# Nanobody substitutions against a bacterial NYN domain protein

The site on this NYN domain-containing protein, from Bacteria candidate phyla, mixes charged side chains with tyrosines and methionines across helices and loops. A binder has to cover the greasy parts without burying polar groups unpartnered. All structures and outcomes here are computed predictions, not laboratory measurements.

Target: MKPFRKTKNTNIYAFIDSQNLNMGTQKMGWKMDWRRFRQMLRDKYGVTKAYMFIGHMPEYEDLYNYMHELGFLVVLKPTLETAKQKDPKEAGSKDQPGPAPKGNVDADLVLWVMKEMPNYQKAIVVSGDGDFYGLYEHLVERGKLLHIMAPNWQYSSLLKPFDKYIVRLDQMRRDLAYHDRKNRSKK

Starting nanobody: QVQLQESGGGLVQAGDSLRLSCAASGRTSGIKIMGWFRQAPGKEREFVAASISGPIYADSVKGRFTISRNNAKNTVYLQMNSLKPEDTAVYYCVADSPYPIFSNFTESTFDYWGQGTQVTVSS

Structure prediction before any mutation:
């Protein structure tokens, strides 16, 4: 039997908070195989564009190129240089802003979900964070929320109104985990 | 599947320099990151430096240590300048196949570990 096909003209886009996903799998003791994740989004959910939101650090250029090779559209948020510019002894200066909390990836994710709305029929958001509550309300109101993919069972209680949209990625761990052969024989 | 062998440790005086090397063998083609941890007596292992596209350093070694990598030889180097007694530790080479998406490196970041090489800095 052929794989399930979406109706014609159904574009499903995924918007991925990469830090939240990565931390959520590590908290549970596993690492995402990013190739398998991209394939699963395409094969199981019909995702045609997968946006990955990451803070830009020059030391990670090979990572961004790799994600692009796998089929992610990488959206890089410039990081503030305040952490590099600040001596810890100077961090208390009243004339300088403190380090940026985390580069504002949440705002860019919301922006792109809204900007791309004419181009997709349904959206998947990959995050367990409750900070996207208002975005989810908006997408539900417009009939455009397909799933919220949470990394694990400890997703924010603010997401309870959206339970019917929740997909837990930890329940797919066997298929999505990076499998390093060195650990098979010992544990 | 990947073996890491450190070399270059030893006893030096404060202010001296020392260069550590680590050669990877086995299935090395998938290694995306190599680096160094260290463990001082009675302390937990702590991150020192890593090489991905560019170098990343712990704050305690910035400006004194330089990490470099020869991908053709699957070898990473740690040039340690202006050594202090506080740098005394066993230095472990580390490597990983998946690209990390981490703001901080911990012991769980790296799947492959060398046996360690002792660096002792006398005052």
């Amino acid at each position: 039997m052929k794989p399930f096909r979406k109706t014609k003209n159904t574009n499903i886009y995924a918007f991925i908070d990469s830090q939240n996903l990565n931390m959520g799998t590590q908290k549970m003791g596993w690492k995402m195989d990013w190739r398998r994740f991209r394939q699963m989004l395409r094969d199981k959910y019909g995702v045609t564009k997968a946006y990955m939101f990451i803070g830009h650090m020059p030391e990670y250029e090979d990572l961004y190129n790799y994600m692009h090779e796998l089929g992610f559209l990488v959206v890089l948020k410039p990081t503030l240089e305040t952490a590099k510019q600040k001596d810890p002894k100077e961090a208390g200066s009243k004339d300088q802003p403190g380090p940026a909390p985390k580069g504002n990836v949440d705002a860019d994710l919301v922006l792109w979900v809204m900007k791309e709305m004419p181009n997709y029929q349904k959206a998947i958001v990959v995050s367990g964070d409750g900070d996207f509550y208002g975005l989810y309300e908006h997408l539900v109101e417009r009939g455009k929320l397909l799933h919220i993919m949470a990394p694990n069972w400890q997703y924010s209680s603010l997401l309870k109104p959206f339970d019917k949209y929740i997909v837990r990625l930890d329940q797919m761990r066997r298929d999505l985990a990076y499998h390093d052969r060195k650990n098979r024989s010992k544990k | 599947q990947v073996q890491l062998q450190e070399s270059g440790g030893g006893l030096v005086q404060a202010g001296d320099s020392l260069r550590l090397s680590c050669a990877a063998s086995g299935r090395t083609s998938g290694i995306k990151i190599m680096g160094w941890f260290r463990q001082a007596p009675g302390k937990e292992r702590e991150f020192v430096a890593a090489s991905i596209s560019g170098p990343i350093y712990a704050d305690s070694v910035k400006g004194r240590f330089t990490i470099s990598r020869n991908n053709a030889k699957n070898t990473v180097y740690l040039q340690m300048n202006s050594l202090k007694p506080e740098d005394t530790a066993v230095y472990y080479c580390v490597a990983d196949s998946p690209y990390p998406i981490f703001s901080n490196f911990t012991e769980s970041t790296f799947d492959y570990w060398g046996q360690g090489t002792q660096v002792t800095v006398s005052s």

Numbering is sequential along each chain, not an antibody scheme. Each candidate is built from, and compared with, the incumbent, the best design so far. The starting nanobody has no reliably predicted pose.

## P98A

Binder Pro98, in CDR3, has no dependable contacts and becomes alanine. The candidate ranks about level with the incumbent, which stays. The pose remains uncertain, so freeing the backbone from proline's ring seems insufficient.

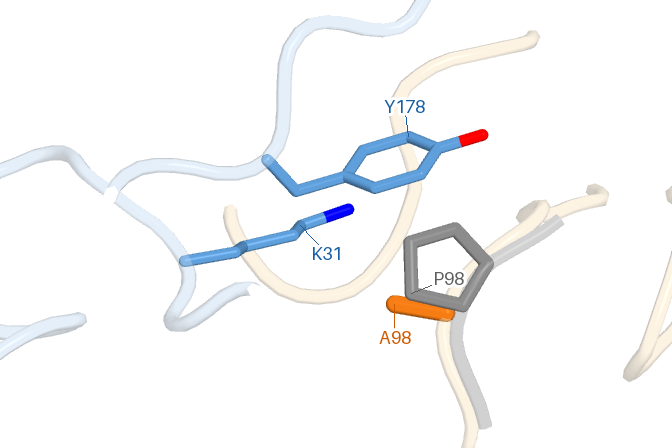
P98A near target Lys31 and Tyr178, with the old side chain gray, the new one orange and target residues blue. These views use one predicted model apiece and draw its polar contacts as dashes; only those that persist from model to model count as bonds in the text.

## Y99K and F102N

The CDR3 aromatics Tyr99 and Phe102, neither with known partners, become lysine and asparagine. This candidate scores below the incumbent and is dropped. With no trustworthy pose on either side, contacts cannot explain the decline.

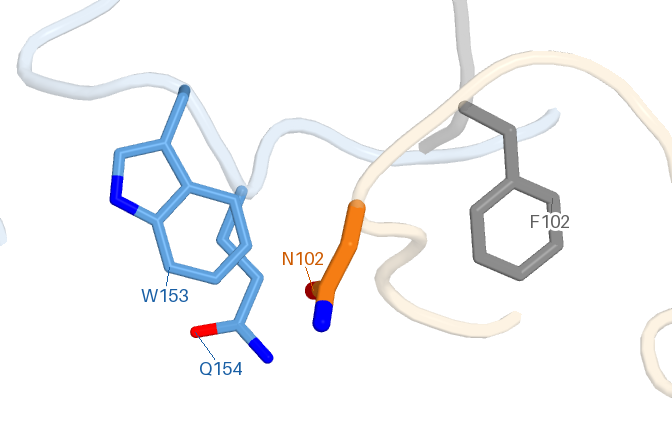
F102N near target Trp153 and Gln154, with the old binder laid onto the new pose.

## P98Y and S103P

Tyrosine replaces Pro98 and proline replaces Ser103, both still unplaced on the target. The pair ranks far better and becomes the incumbent. Tyr98 lies against target Lys31, Met32, Trp34 and Tyr178, hydrogen bonding to Trp34 and the Met32 backbone. Pro103 meets target Met57 and Gly98. An aromatic anchor and a stiffer loop could both help, and their shares cannot be separated.

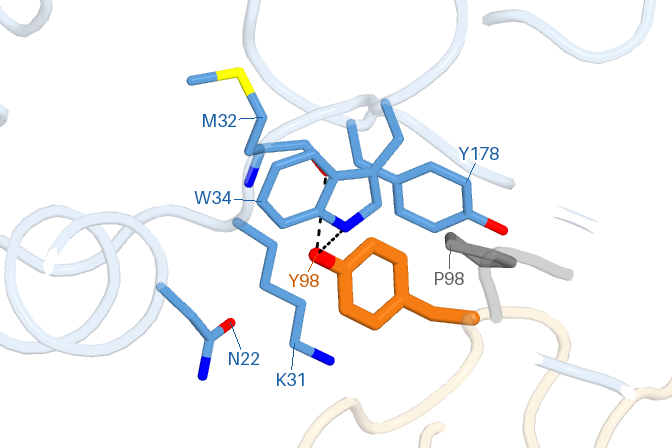
P98Y with target Asn22, Lys31, Met32, Trp34 and Tyr178.

## I52H

In CDR2, Ile52 rests against target Tyr60 and is changed to histidine. The result scores far below the incumbent and is discarded. The pose becomes unreliable, suggesting that a polar ring is a poor replacement for the branched hydrocarbon beside Tyr60.

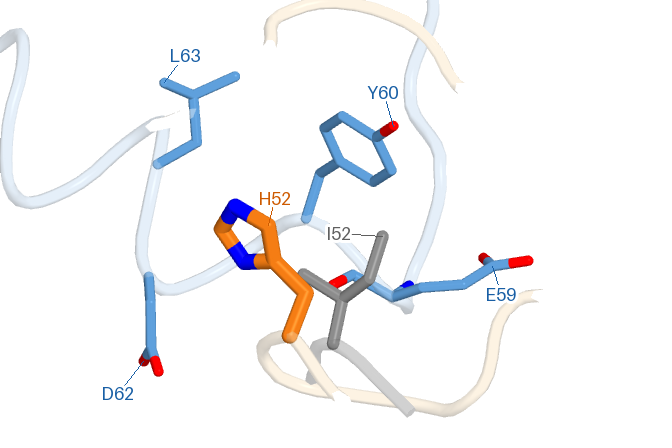
I52H with target Glu59, Tyr60, Asp62 and Leu63.

## D96K and P103L

Binder Asp96, grazing target Lys31, becomes lysine, while Pro103, against target Met57 and Gly98, becomes leucine. Together they rank far worse and are rejected. No dependable pose survives. Repulsion from Lys31, a looser CDR3, or both may be responsible.

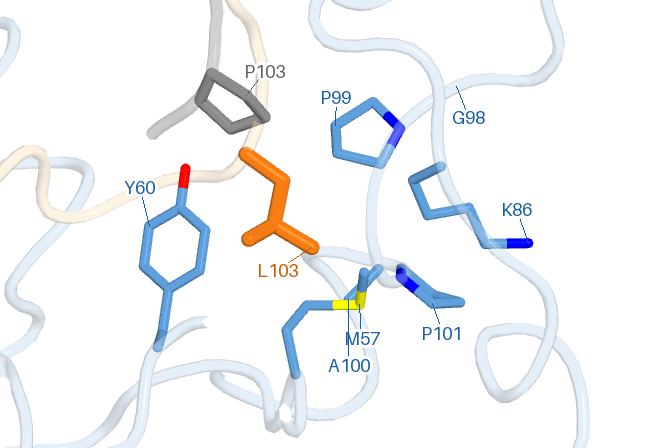
P103L with target Met57, Tyr60 and the Gly98 to Pro101 stretch.

## P55R and I56Y

These CDR2 substitutions replace Pro55, which brushes target Glu59, and Ile56, which sits against target Glu59, Tyr60 and Pro97. The candidate scores far below the incumbent, so neither is kept. Its placement is uncertain. Arginine might complement Glu59, but the bulkier pair may disturb the loop's fit.

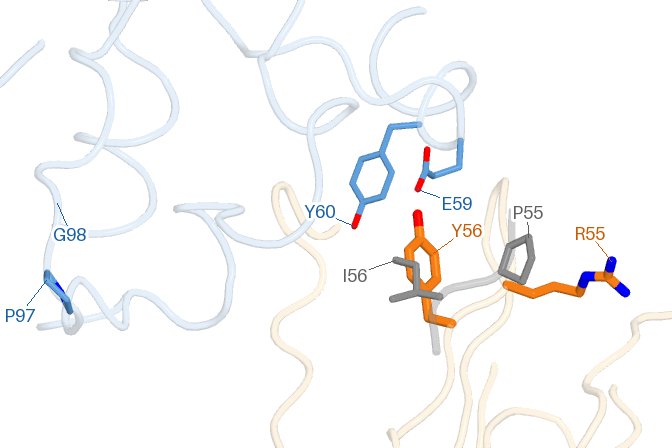
I56Y and P55R with target Glu59, Tyr60, Pro97 and Gly98.

## Y57I

Tyr57 of CDR2, in marginal contact with target Pro97, becomes isoleucine. The ranking is essentially unchanged, and the incumbent stands. Ile57 finds no consistent partner, as expected of a peripheral position.

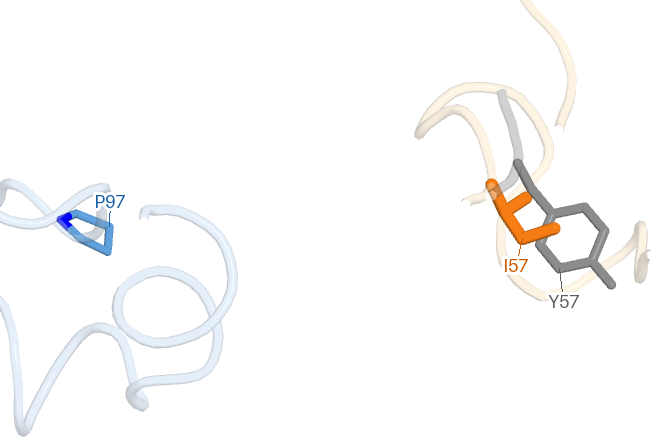
Y57I with target Pro97.

## N104L and F105L

Leucines replace CDR3 Asn104, which has no consistent partner, and Phe105, which skims target Tyr60. Scoring above the incumbent, this candidate takes its place. Leu104 lightly meets target Asn22, Met23 and Gln26, and Leu105 still skims Tyr60. The pose shifts, bringing binder Pro100 against Tyr60, so the benefit may come from reseating the loop.

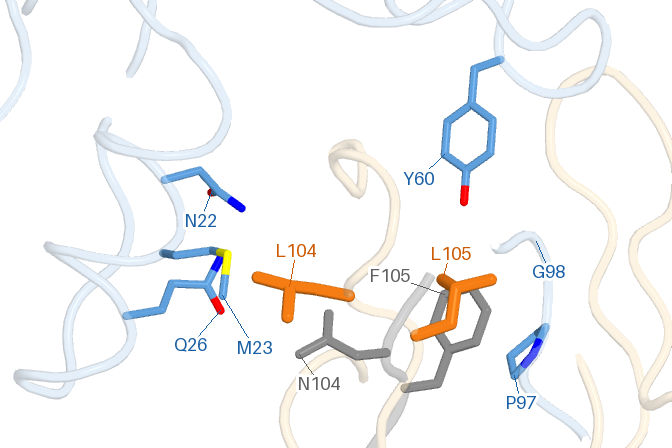
N104L and F105L with target Asn22, Met23, Gln26 and Tyr60.

## Y98P and F102L

Tyr98 reverts to proline, giving up the side chain that spans target Lys31, Met32, Trp34 and Tyr178. Phe102, against target Met57, Pro99 and Ala100, becomes leucine. The combination ranks far worse and is set aside. The pose is again unreliable. Proline at 98 also accompanies the uncertain starting pose, but Leu102 could contribute.

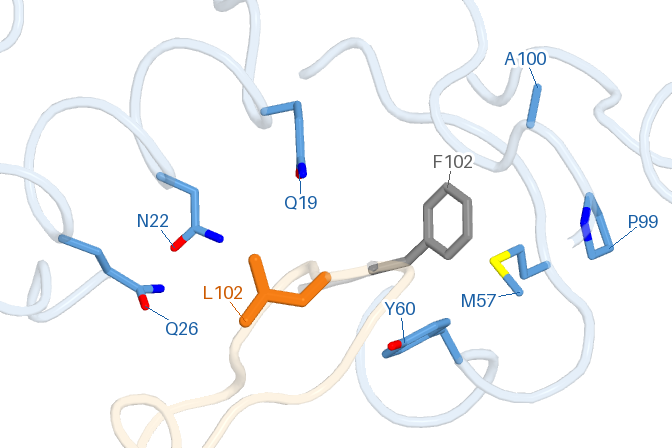
F102L with target Met57, Tyr60, Pro99 and Ala100.

## I56F

Binder Ile56, now against target Glu59 and Tyr60, becomes phenylalanine. This ranks worse, and isoleucine stays. In a shifted pose, Phe56 only brushes target Gly98, although binder Ser97 gains a hydrogen bond to Tyr178. The ring probably fits this spot poorly, consistent with the earlier Tyr56 candidate.

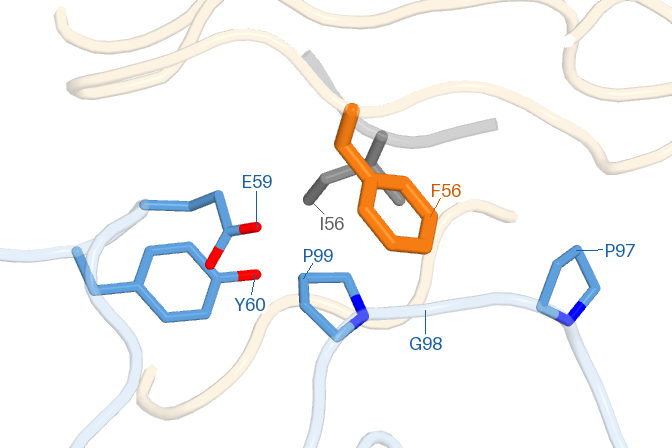
I56F with target Glu59, Tyr60, Pro97, Gly98 and Pro99.

## S53D and Y99F

Ser53 of CDR2 pairs backbone to backbone with target Glu59 and hydrogen bonds to the Glu61 and Asp62 backbone and the Asp62 side chain. It becomes aspartate, while Tyr99, against helical target residues Asp62, Leu63 and Tyr66, becomes phenylalanine. The candidate scores far below the incumbent and is dropped.

Phe99 keeps its neighbors. Asp53 retains the Glu59 pairing but loses the other hydrogen bonds and puts negative charge beside Asp62. The pose shifts, and binder Gly54 loses its backbone bond to Glu59. Aspartate is the likelier cause, though it is not isolated.

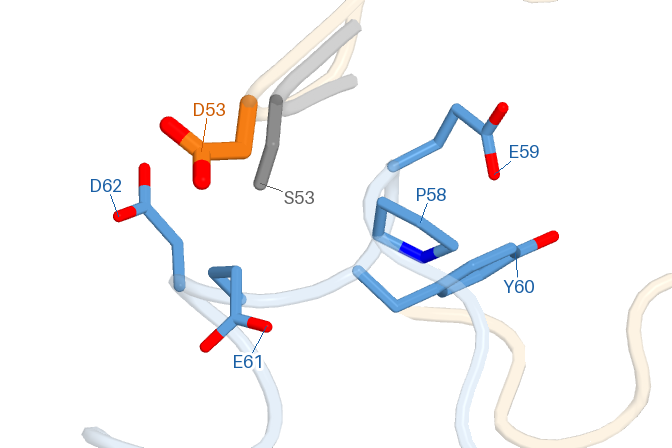
S53D with target Pro58, Glu59, Tyr60, Glu61 and Asp62.

## S53D and F102Y

Aspartate again replaces Ser53 at target Glu59, Glu61 and Asp62, and tyrosine replaces Phe102 at target Met57, Pro99 and Ala100. This pair ranks far worse and is not retained. Tyr102 contacts Met57 and Tyr60, while Asp53 again crowds Asp62 without serine's hydrogen bonds there. The repetition strengthens the inference that this acidic patch disfavors another acid.

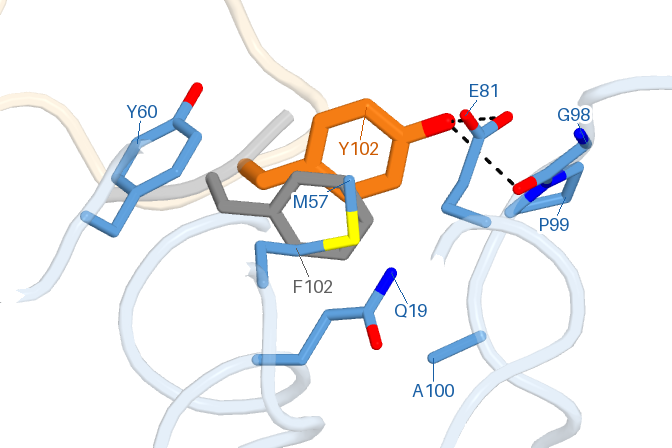
F102Y with target Met57, Tyr60, Pro99 and Ala100.

## G54N

Gly54 of CDR2, whose backbone hydrogen bonds to that of target Glu59, becomes asparagine. The candidate scores below the incumbent, which keeps glycine. Asn54 trades that bond for side-on contact with Glu59 and a bond to the target Pro58 backbone. Binder Pro100 also leaves Tyr60, and this more distant loss may matter.

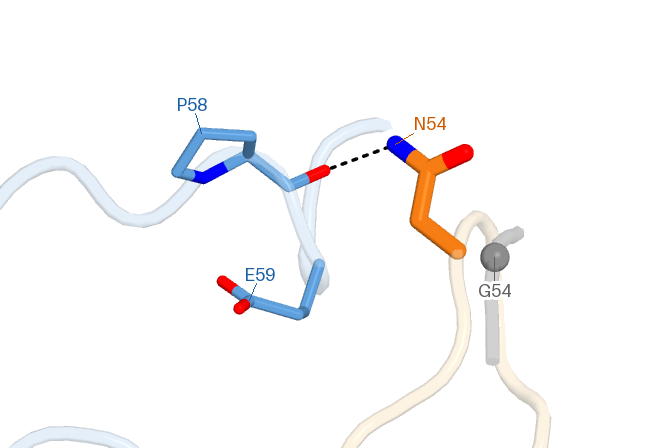
G54N with target Pro58 and Glu59.

## F102D

Aspartate replaces binder Phe102, which lies against target Met57, Pro99 and Ala100. The substitution ranks better and is carried forward. Asp102 hydrogen bonds through its backbone to target Tyr60. As the pose shifts, binder Ile101 reaches target Ile54 and Pro103 regains Met57. No salt bridge appears at 102, so the gain may reflect how the loop settles rather than charge pairing.

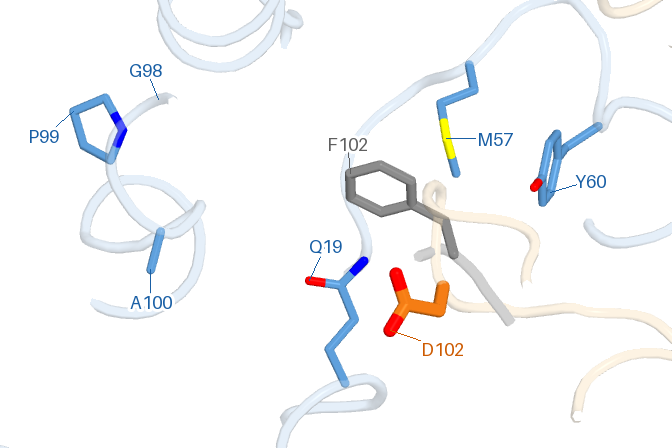
F102D with target Gln19, Met57, Tyr60, Pro99 and Ala100.

## G54L

Leucine replaces binder Gly54, the backbone partner of target Glu59. The two designs score about evenly, and the incumbent remains. Leu54 loses the hydrogen bond but lies against target Pro58 and Glu59 in a shifted pose. That packing may compensate, and losing the bond is evidently not enough to explain the asparagine result.

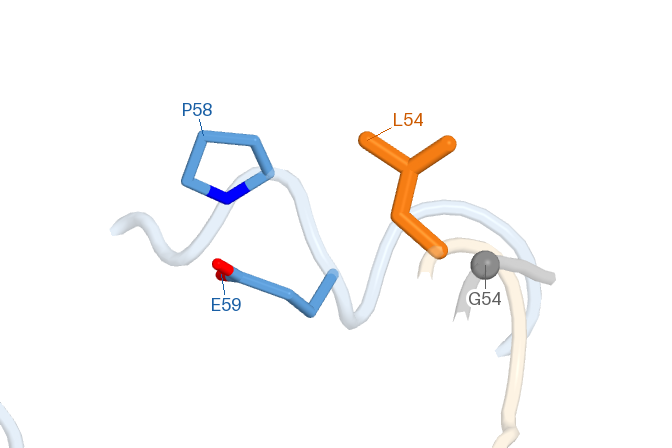
G54L with target Pro58 and Glu59.

## Y98V

Binder Tyr98 covers target Lys31, Met32, Trp34 and Tyr178, with hydrogen bonds to Met32 and Trp34. With valine there, the candidate scores above the incumbent and succeeds it.

Val98 keeps only Lys31 and Tyr178, and the pose shifts. Binder Lys32, in CDR1, gains target Tyr66, Ile101 moves from target Ile54 to Ser18, and Ser97 exchanges a backbone hydrogen bond to Tyr178 for packing. Tyrosine's hydrogen bonds are therefore dispensable here, and a compact side chain may let neighbors seat better. Alanine brought no gain, but in a different CDR3 background.

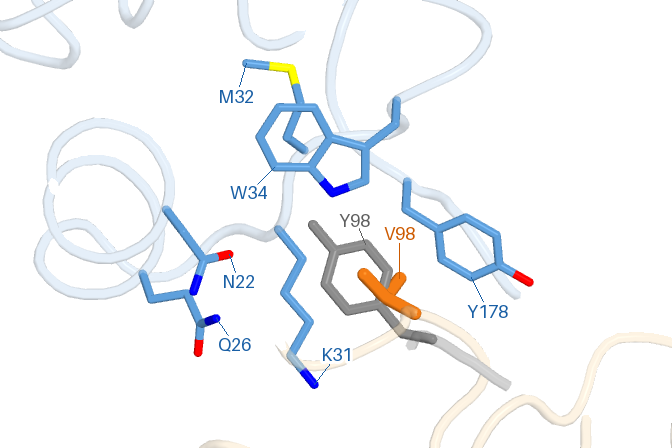
Y98V with target Lys31, Met32, Trp34 and Tyr178.

## F110Q

Phe110 of CDR3, only grazing target Lys31, becomes glutamine. The candidate ranks far worse and is rejected. Gln110 has no consistent target partner, binder Thr109 gains target Gln26, and binder Lys32 loses Tyr66. These small changes hardly explain so large a drop. Phenylalanine may support CDR3 from within the nanobody.

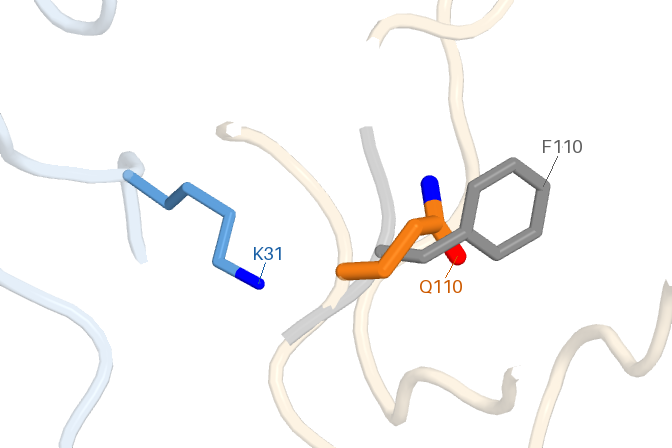
F110Q with target Lys31.

## The resulting design

The best design is the Y98V candidate, carrying P98V, F102D, S103P, N104L and F105L relative to the start. It ranks far better than the starting nanobody and has a confidently predicted interface.

Final nanobody: QVQLQESGGGLVQAGDSLRLSCAASGRTSGIKIMGWFRQAPGKEREFVAASISGPIYADSVKGRFTISRNNAKNTVYLQMNSLKPEDTAVYYCVADSVYPIDPLLTESTFDYWGQGTQVTVSS

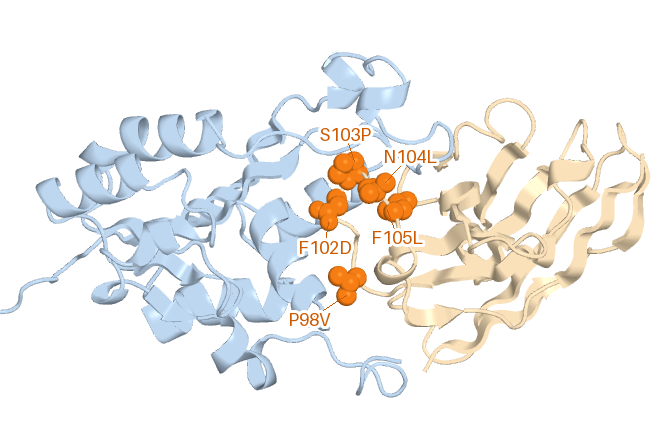
The final complex, with the target pale blue, the binder pale orange and side chains that differ from the start as orange spheres.

## What the target wants

Along the target's Glu59 to Asp62 stretch, the predictions favor a small neutral hydrogen-bonding residue, serine, at binder position 53, flanked by isoleucines at 52 and 56 against Tyr60. Glycine at 54 pairs with the Glu59 backbone, though leucine is tolerated.

In CDR3, they favor compact, hydrophobic Val98 against target Lys31 and Tyr178, Asp102 with its backbone bonded to Tyr60, and Phe110 despite its slight contact. Pro103 against Met57 and the leucines at 104 and 105 are supported only by paired substitutions.

Other modelled contacts have not been tested singly. Binder Tyr99 covers the helix at target Asp62, Leu63 and Tyr66, Pro100 meets Tyr60, and Ile101 meets Ser18, Asn22 and Trp34. Binder Asp96 and Asp111 form salt bridges with target Lys31, while Gln1 and Tyr112 hydrogen bond to target Asp180.

The predictions disfavor histidine at binder position 52, asparagine at 54, an aromatic ring at 56 and glutamine at 110. On the weaker evidence of paired substitutions, they also argue against an acid at 53, lysine at 96 and proline at 98.